The target is a bacterial HEPN domain-containing protein: MDCPADMKSPATWLDLAGIKLAHARQIYEIGLYDDALSRLYYAMYYAAKAALLSEELDLRRHSSAIAKFRELFVITGRVDAKYLHTLGQAQSARERSDYAPFVPVDKEGVEEMFKAATAFIKKIKELLK

The starting design was a 63-residue minibinder: MSELEEEFEDLKEEGERIFEKFEKKIEENGNDEKLVKAYKAFKKVHKKSMRKLRRFIEEEKSQ

Structure prediction before any mutation:
């Protein structure tokens, strides 16, 4: 079947965001903080992707998707700029974990990122209703 | 390969990496019972997530 392969339901990607969030919590509970942060980034990235898909944009590269999300949702005032900052922090933390593991992430920082990611996903869900 | 299928493979590889880190932690801590219990809980959550994602993929193909 030649699926319209790039046509995805925004609801499906929001459900994937929830899966990543649940994984992050389990990983965090056992003290794997760098891995938990990586999953929180993916959770937020999937929510941003759902928002872009609701505008019929299917961008496969992470940097392109984040830039377009800023353009369509943040600059226009549909989503508060604080959420773009949160997504950028998560992306930066993911990159540090991949390339500079000597900078540890503490429990408090991960807990703050959990709160931010949860609020971001909730905001996107509200927007797409 | 569809994007959802790519995410399925990524989740699978991610889980295998976390399993290895858990197993190493358990071995390094003398098979600590709390760590073994947490590992079993993570495996259960991971299995449910993989099943749910596979269901999403199959539903998309059925439409």
């Amino acid at each position: 079947m030649d699926c319209p392969a790039d046509m995805k339901s925004p609801a499906t990607w929001l459900d994937l965001a929830g899966i990543k969030l649940a994984h992050a919590r389990q990983i965090y509970e056992i003290g794997l903080y760098d891995d938990a942060l990586s999953r929180l980034y993916y959770a937020m990235y999937y929510a941003a992707k759902a928002a872009l898909l609701s505008e019929e944009l299917d961008l496969r590269r992470h940097s392109s998707a984040i830039a377009k999300f800023r353009e369509l949702f943040v600059i226009t005032g549909r989503v508060d700029a604080k959420y773009l900052h949160t997504l950028g922090q998560a992306q930066s933390a993911r990159e540090r974990s991949d390339y500079a593991p000597f900078v540890p992430v503490d429990k408090e920082g991960v807990e703050e990122m959990f709160k931010a990611a949860t609020a971001f996903i909730k905001k996107i869900k509200e927007l797409l209703k | 390969m569809s994007e959802l299928e790519e995410e399925f493979e990524d989740l699978k590889e991610e889980g295998e990496r976390i399993f290895e880190k858990f197993e190493k932690k358990i071995e390094e801590n003398g098979n600590d019972e709390k760590l073994v219990k947490a590992y079993k809980a993570f495996k259960k959550v991971h299995k449910k997530s993989m099943r749910k994602l596979r269901r999403f993929i199959e539903e998309e193909k059925s439409q």

The binder laid two helices across a mostly helical site. The target offered hydrophobic side chains (Trp13, Leu16, Ile19, Ile27, Ile30), polar ones (His23, Gln26) and charges (Lys20, Asp35, Arg39). Nothing here was measured in the lab; all structures and binding effects are computational predictions. A script chose the mutations, and each variant was built on and compared with the best design so far, called the reference.

## Variant 1: Glu7Met/Leu53Trp

With Glu7Met/Leu53Trp, the complex was predicted to form less readily. Binder Glu7 had rested against target Trp13 and hydrogen-bonded to Tyr46, while binder Leu53 met target Leu16. The variant could not be placed reliably, so its contacts offer no explanation.

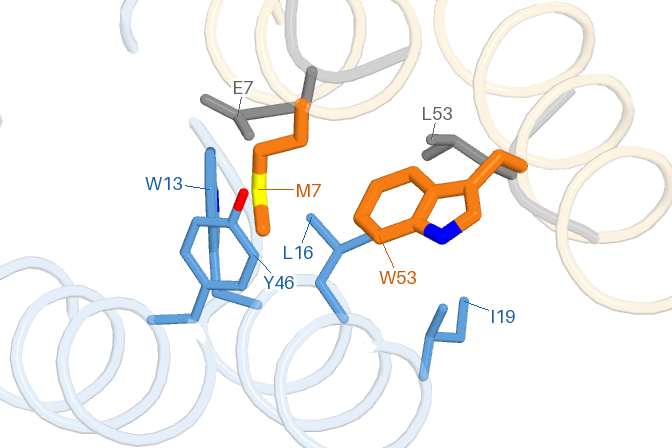
Glu7Met/Leu53Trp overlaid on the earlier pose, with old side chains gray, new ones orange, and target Trp13, Leu16, Ile19 and Tyr46 blue. Only one of the repeated predictions is pictured each time, with dashes for its possible hydrogen bonds; the discussion ignores those that don't recur across predictions.

## Variant 2: Ala38Lys/Ala41Ser/Val45Leu

Between the reference and Ala38Lys/Ala41Ser/Val45Leu, the better predicted binder was the variant, by far. The old residues had hardly reached the target. Now Lys38 formed a salt bridge with target Glu29, Ser41 hydrogen-bonded to target Gln26, and Leu45 lay against target His23. Longer reach and matching polarity probably helped, though the pose also shifted and no single mutation can take the credit. This became the reference.

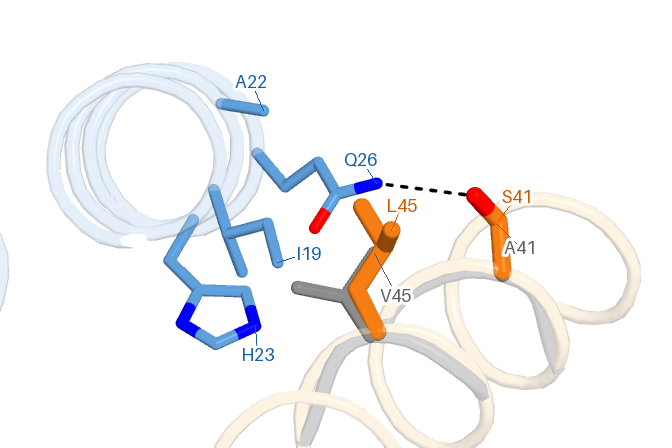
Val45Leu and Ala41Ser near target Ile19, Ala22, His23 and Gln26, with the old binder overlaid on the new pose.

## Variant 3: Ile18His/Lys21Phe/Glu59Tyr

The bottom line on Ile18His/Lys21Phe/Glu59Tyr was poorer predicted binding. His18 gained a hydrogen bond to target Asp35, as did Tyr59 to target Lys8. But Phe21 traded the salt bridge with target Asp35 for contact with Ile30, and losing that charge pair may have outweighed the gains.

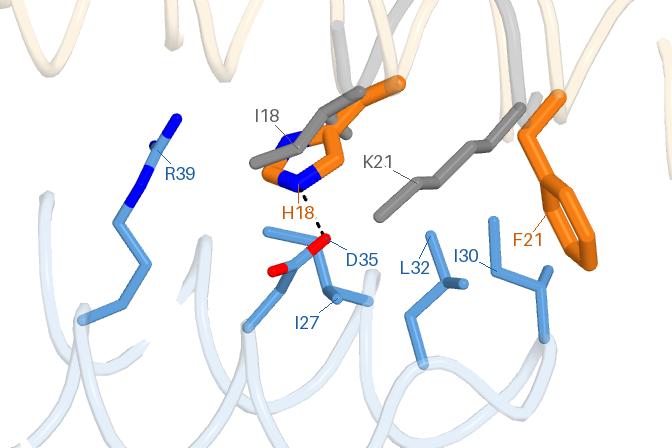
Ile18His and Lys21Phe with target Ile27, Ile30, Leu32, Asp35 and Arg39.

## Variant 4: Leu11Tyr/Lys38Arg/Ser41Phe

After Leu11Tyr/Lys38Arg/Ser41Phe, the modelled complex formed less readily. In a shifted pose, binder position 11 left target Tyr42 for Leu16, Ile19, Lys20 and His23. Arg38 hydrogen-bonded to target Gln26 but lacked the salt bridge to Glu29, and Phe41 merely leaned on that glutamine. The lost polar pairings are a plausible cause.

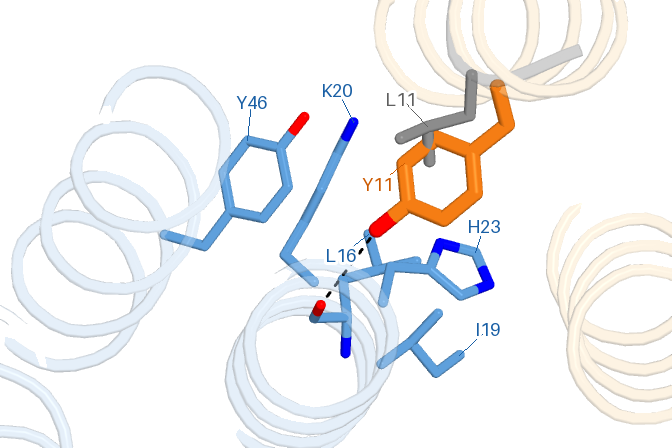
Leu11Tyr among target Leu16, Ile19, Lys20, His23 and Tyr46, with the old binder overlaid on the new pose.

## Variant 5: Glu14Asp

Neither the reference nor Glu14Asp stood out as the better predicted binder. The shorter acid kept the salt bridge to target Arg39, apparently enough here. It lost a hydrogen bond to target Ser38 but also escaped the like charge of Asp35. The reference stayed.

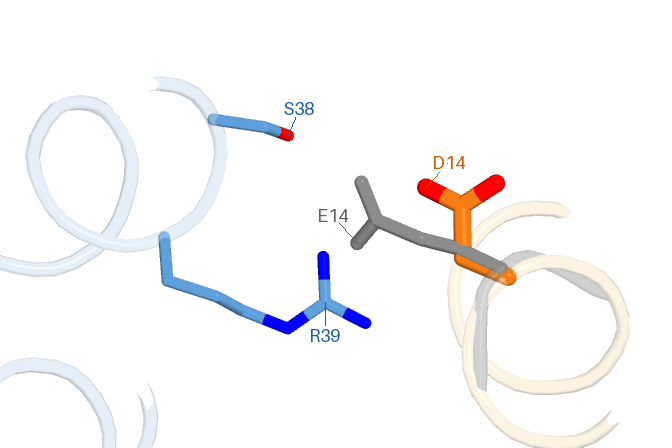
Glu14Asp beside target Ser38 and Arg39.

## Variant 6: Phe42Ile/Arg55Met

For Phe42Ile/Arg55Met, the computed verdict was poorer binding. Ile42 still touched target Gln26 and Ile27 but lost the ring's contact with His23. Met55 met target Ala5 just as the arginine had, which tentatively points to the missing ring.

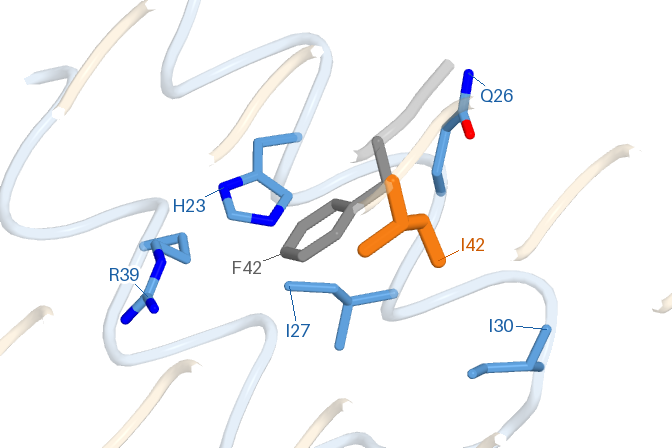
Phe42Ile with target His23, Gln26, Ile27, Ile30 and Arg39.

## Variant 7: Ser49Asp

With Ser49Asp, the complex was expected to form less readily. The serine had only grazed the target, whereas Asp49 formed a salt bridge with target Lys20 and touched His23. Contacts elsewhere disappeared, including binder Glu7 against target Tyr46. The new charge pair may not have repaid those losses and the cost of stripping water from a carboxylate.

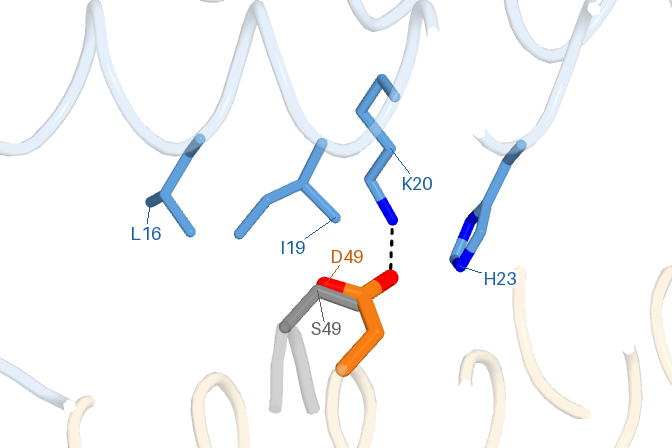
Ser49Asp facing target Leu16, Ile19, Lys20 and His23.

## Variant 8: Leu11Val

Of the reference and Leu11Val, the reference was predicted to bind better. Leu11 had reached target Tyr42, while the shorter valine only brushed target Lys20. It seems to have given up packing with nothing in return.

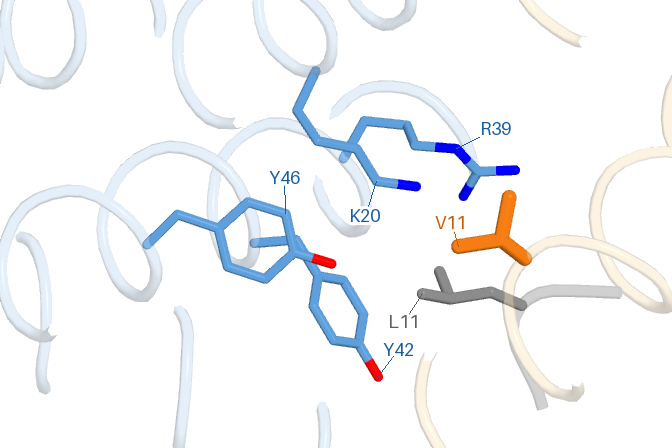
Leu11Val near target Lys20, Arg39, Tyr42 and Tyr46.

## Variant 9: Ile18Val

The bottom line on Ile18Val was improved predicted binding. Val18 stayed against target Ile27 and let go of Asp35. The pose shifted, bringing binder Glu3 onto target Trp13 and into a salt bridge with Lys49, while binder Glu7 left target Tyr42 and His62. The smaller side chain may have let the helix settle better. This became the reference.

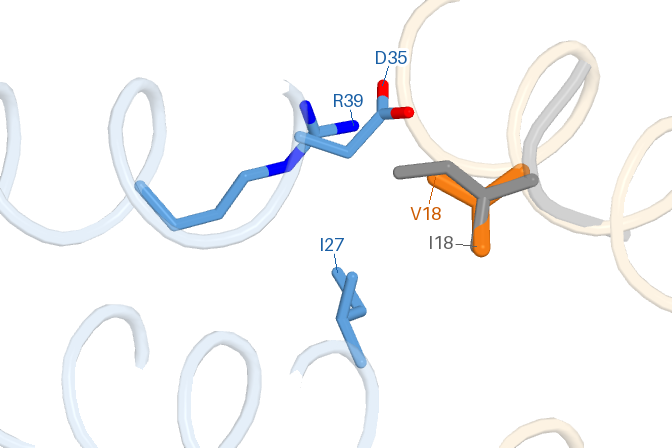
Ile18Val beside target Ile27, Asp35 and Arg39.

## Variant 10: His46Leu

After His46Leu, the modelled complex formed far less readily. Binder His46 had only skimmed target His23, and the leucine found no lasting partner. The binder adopted a different pose, but the local contacts do not explain so large a loss.

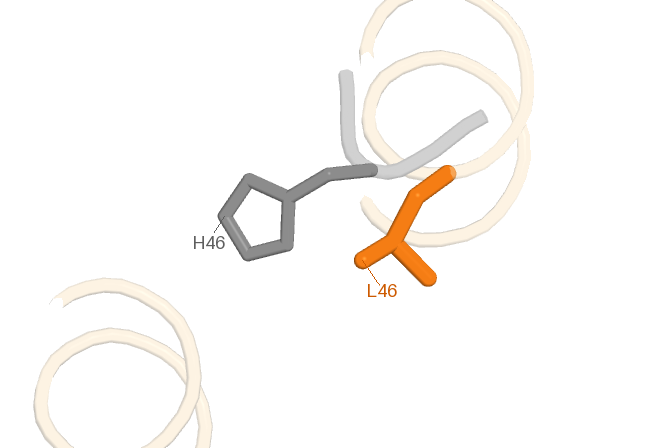
His46Leu, with the old binder overlaid on the new pose and no target residue close enough to draw.

## Variant 11: Ser2Tyr/Phe42Thr

Set against Ser2Tyr/Phe42Thr, the reference remained the better predicted binder. Tyr2 lost the serine's faint contact with target Arg60. Thr42 added a hydrogen bond to target Gln26 but no longer covered His23 and Ile27, and the pose shifted. A polar contact was apparently a poor substitute for that packing.

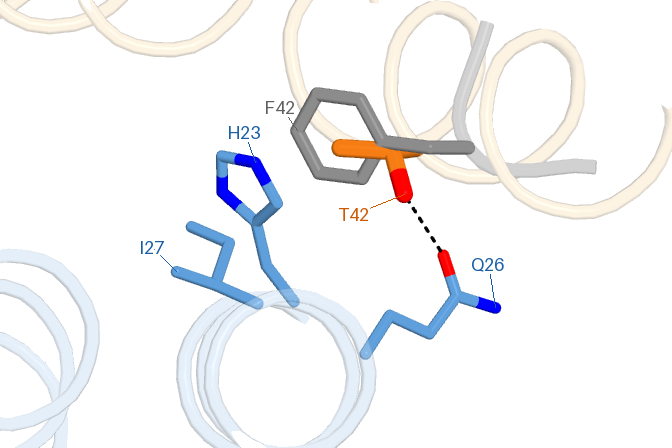
Phe42Thr with target His23, Gln26 and Ile27.

## Variant 12: Glu14Val/Phe42Ser

Glu14Val/Phe42Ser came out with far poorer computed binding. Val14 still touched target Arg39 but could not keep the salt bridges to it and Lys20. Ser42 hydrogen-bonded to target His23 in place of the ring's packing, and the pose shifted. Either loss could have contributed.

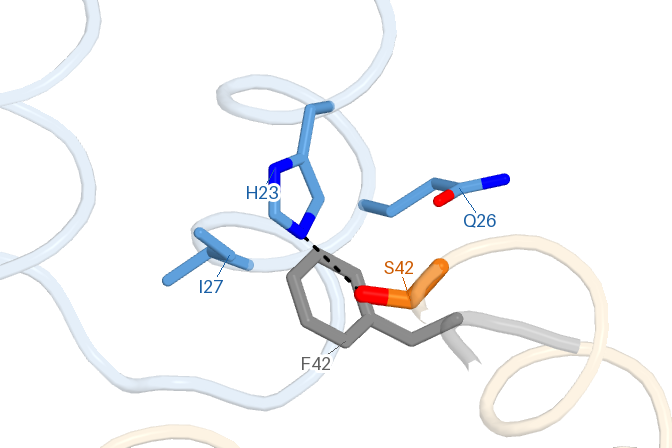
Phe42Ser with target His23, Gln26 and Ile27.

## Variant 13: Leu11Thr/Phe56Lys

With Leu11Thr/Phe56Lys, the complex was predicted to form about as readily. Leu11 made little contact in this reference, and Thr11 gained a hydrogen bond to target Lys20. Lys56 exchanged contact with target Leu16 for a salt bridge to Asp15. The trades may have balanced, and neither mutation was kept.

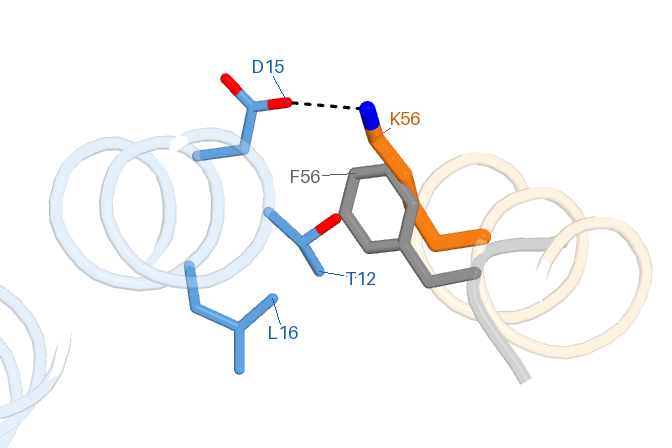
Phe56Lys near target Thr12, Asp15 and Leu16.

## Variant 14: Asp10Phe/Phe22Ala

Between the reference and Asp10Phe/Phe22Ala, the better predicted binder was the variant. Asp10 had lacked a steady partner, whereas Phe10 lay against target Tyr42. Ala22 largely withdrew from target Ile30, and binder Lys25 settled onto target Ile30 and Gly31. Both the aromatic pairing and the freed space may have helped. This became the reference.

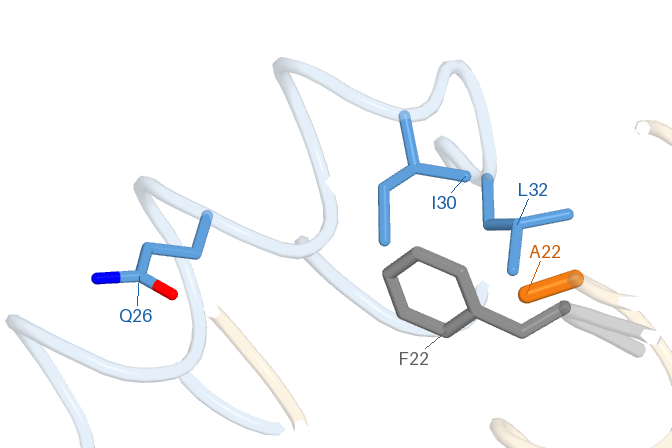
Phe22Ala near target Gln26, Ile30 and Leu32.

## Variant 15: Glu14Asp/Lys25Thr/Glu60Ile

For Glu14Asp/Lys25Thr/Glu60Ile, the computed verdict was much poorer binding. Asp14 kept the salt bridges to target Lys20 and Arg39, Thr25 lost the close fit against target Ile30 and Gly31, and Ile60 picked up target Ala5. Since Glu14Asp alone had been neutral in an earlier reference, suspicion falls on the other mutations, particularly Lys25Thr.

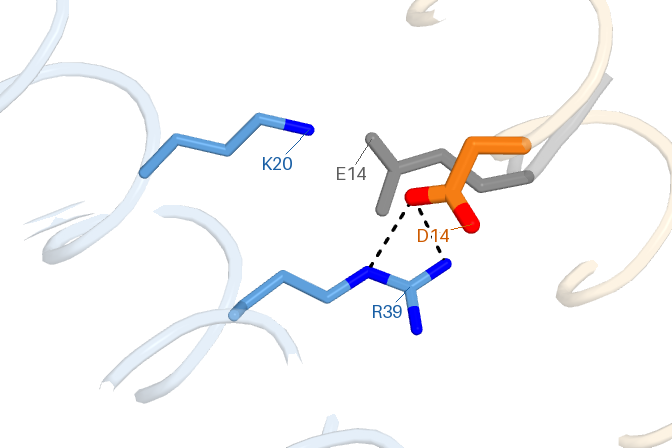
Glu14Asp beside target Lys20 and Arg39.

## Variant 16: Ser41Asn

After Ser41Asn, the modelled complex formed about as readily. Asn41 lost the hydrogen bond to target Gln26, while binder Phe42 gained contact with target Ile30. That bond was perhaps dispensable, or its loss was offset. The reference kept its serine.

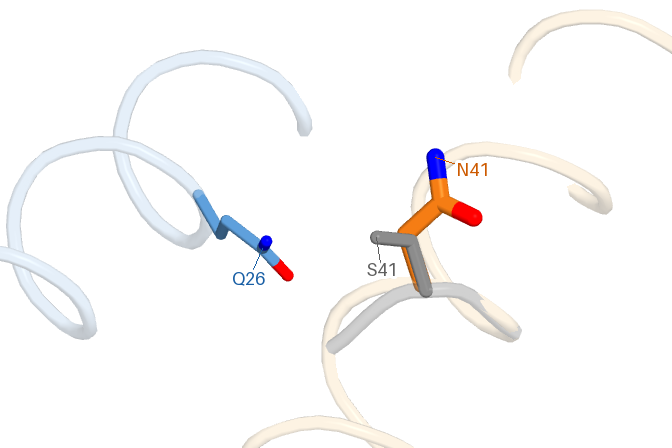
Ser41Asn beside target Gln26.

## Variant 17: Ala22Val/Phe42Tyr/Phe56Asn

Of the reference and Ala22Val/Phe42Tyr/Phe56Asn, neither was clearly the better predicted binder. Val22 reached target Ile30, Tyr42 kept a ring against target His23 and Ile27, and Asn56 gave up most of the contact with target Thr12, Asp15 and Leu16. Gains and losses may have cancelled, and the reference stayed.

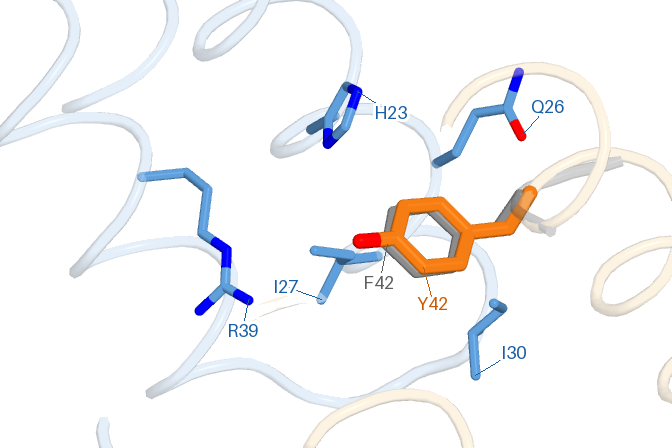
Phe42Tyr with target His23, Gln26, Ile27, Ile30 and Arg39.

## What this target wants

The best design was variant 14, carrying Asp10Phe/Ile18Val/Phe22Ala/Ala38Lys/Ala41Ser/Val45Leu and predicted to bind far better than the start: MSELEEEFEFLKEEGERVFEKAEKKIEENGNDEKLVKKYKSFKKLHKKSMRKLRRFIEEEKSQ

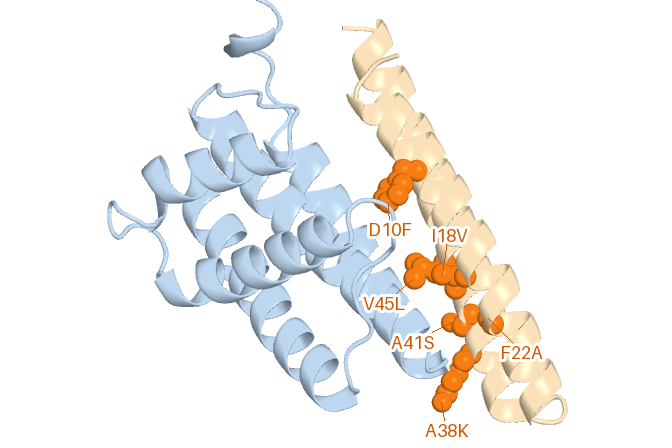
The final complex, with the target pale blue, the binder pale orange and side chains that differ from the start as orange spheres.

In the confidently modelled final interface, the binder's first helix supplied complementary charges: Glu3 for target Lys49 and Arg60, Glu14 for target Lys20 and Arg39, and Lys21 for target Asp35. The predictions favor keeping these charges, along with Glu7 against target Trp13 and Tyr46, and a compact Val18 on target Ile27. They also favor Phe10 on target Tyr42 combined with a small residue at binder position 22, and a long Lys25 reaching target Ile30.

On the second helix, the predictions favor an aromatic ring at position 42 over target His23 and Ile27, although that position was never changed alone. Lys38, Ser41 and Leu45, facing target Glu29, Gln26 and His23 respectively, gave the largest predicted gain as a group. Binder Leu53 and Phe56 covered target Leu16, though position 56 tolerated polar replacements alongside other mutations.

The predictions argue against aspartate at binder position 49, shortening Leu11 without gaining a contact, and giving up salt bridges for hydrophobic bulk. They also favor keeping His46 over leucine, even though it hardly touched the target.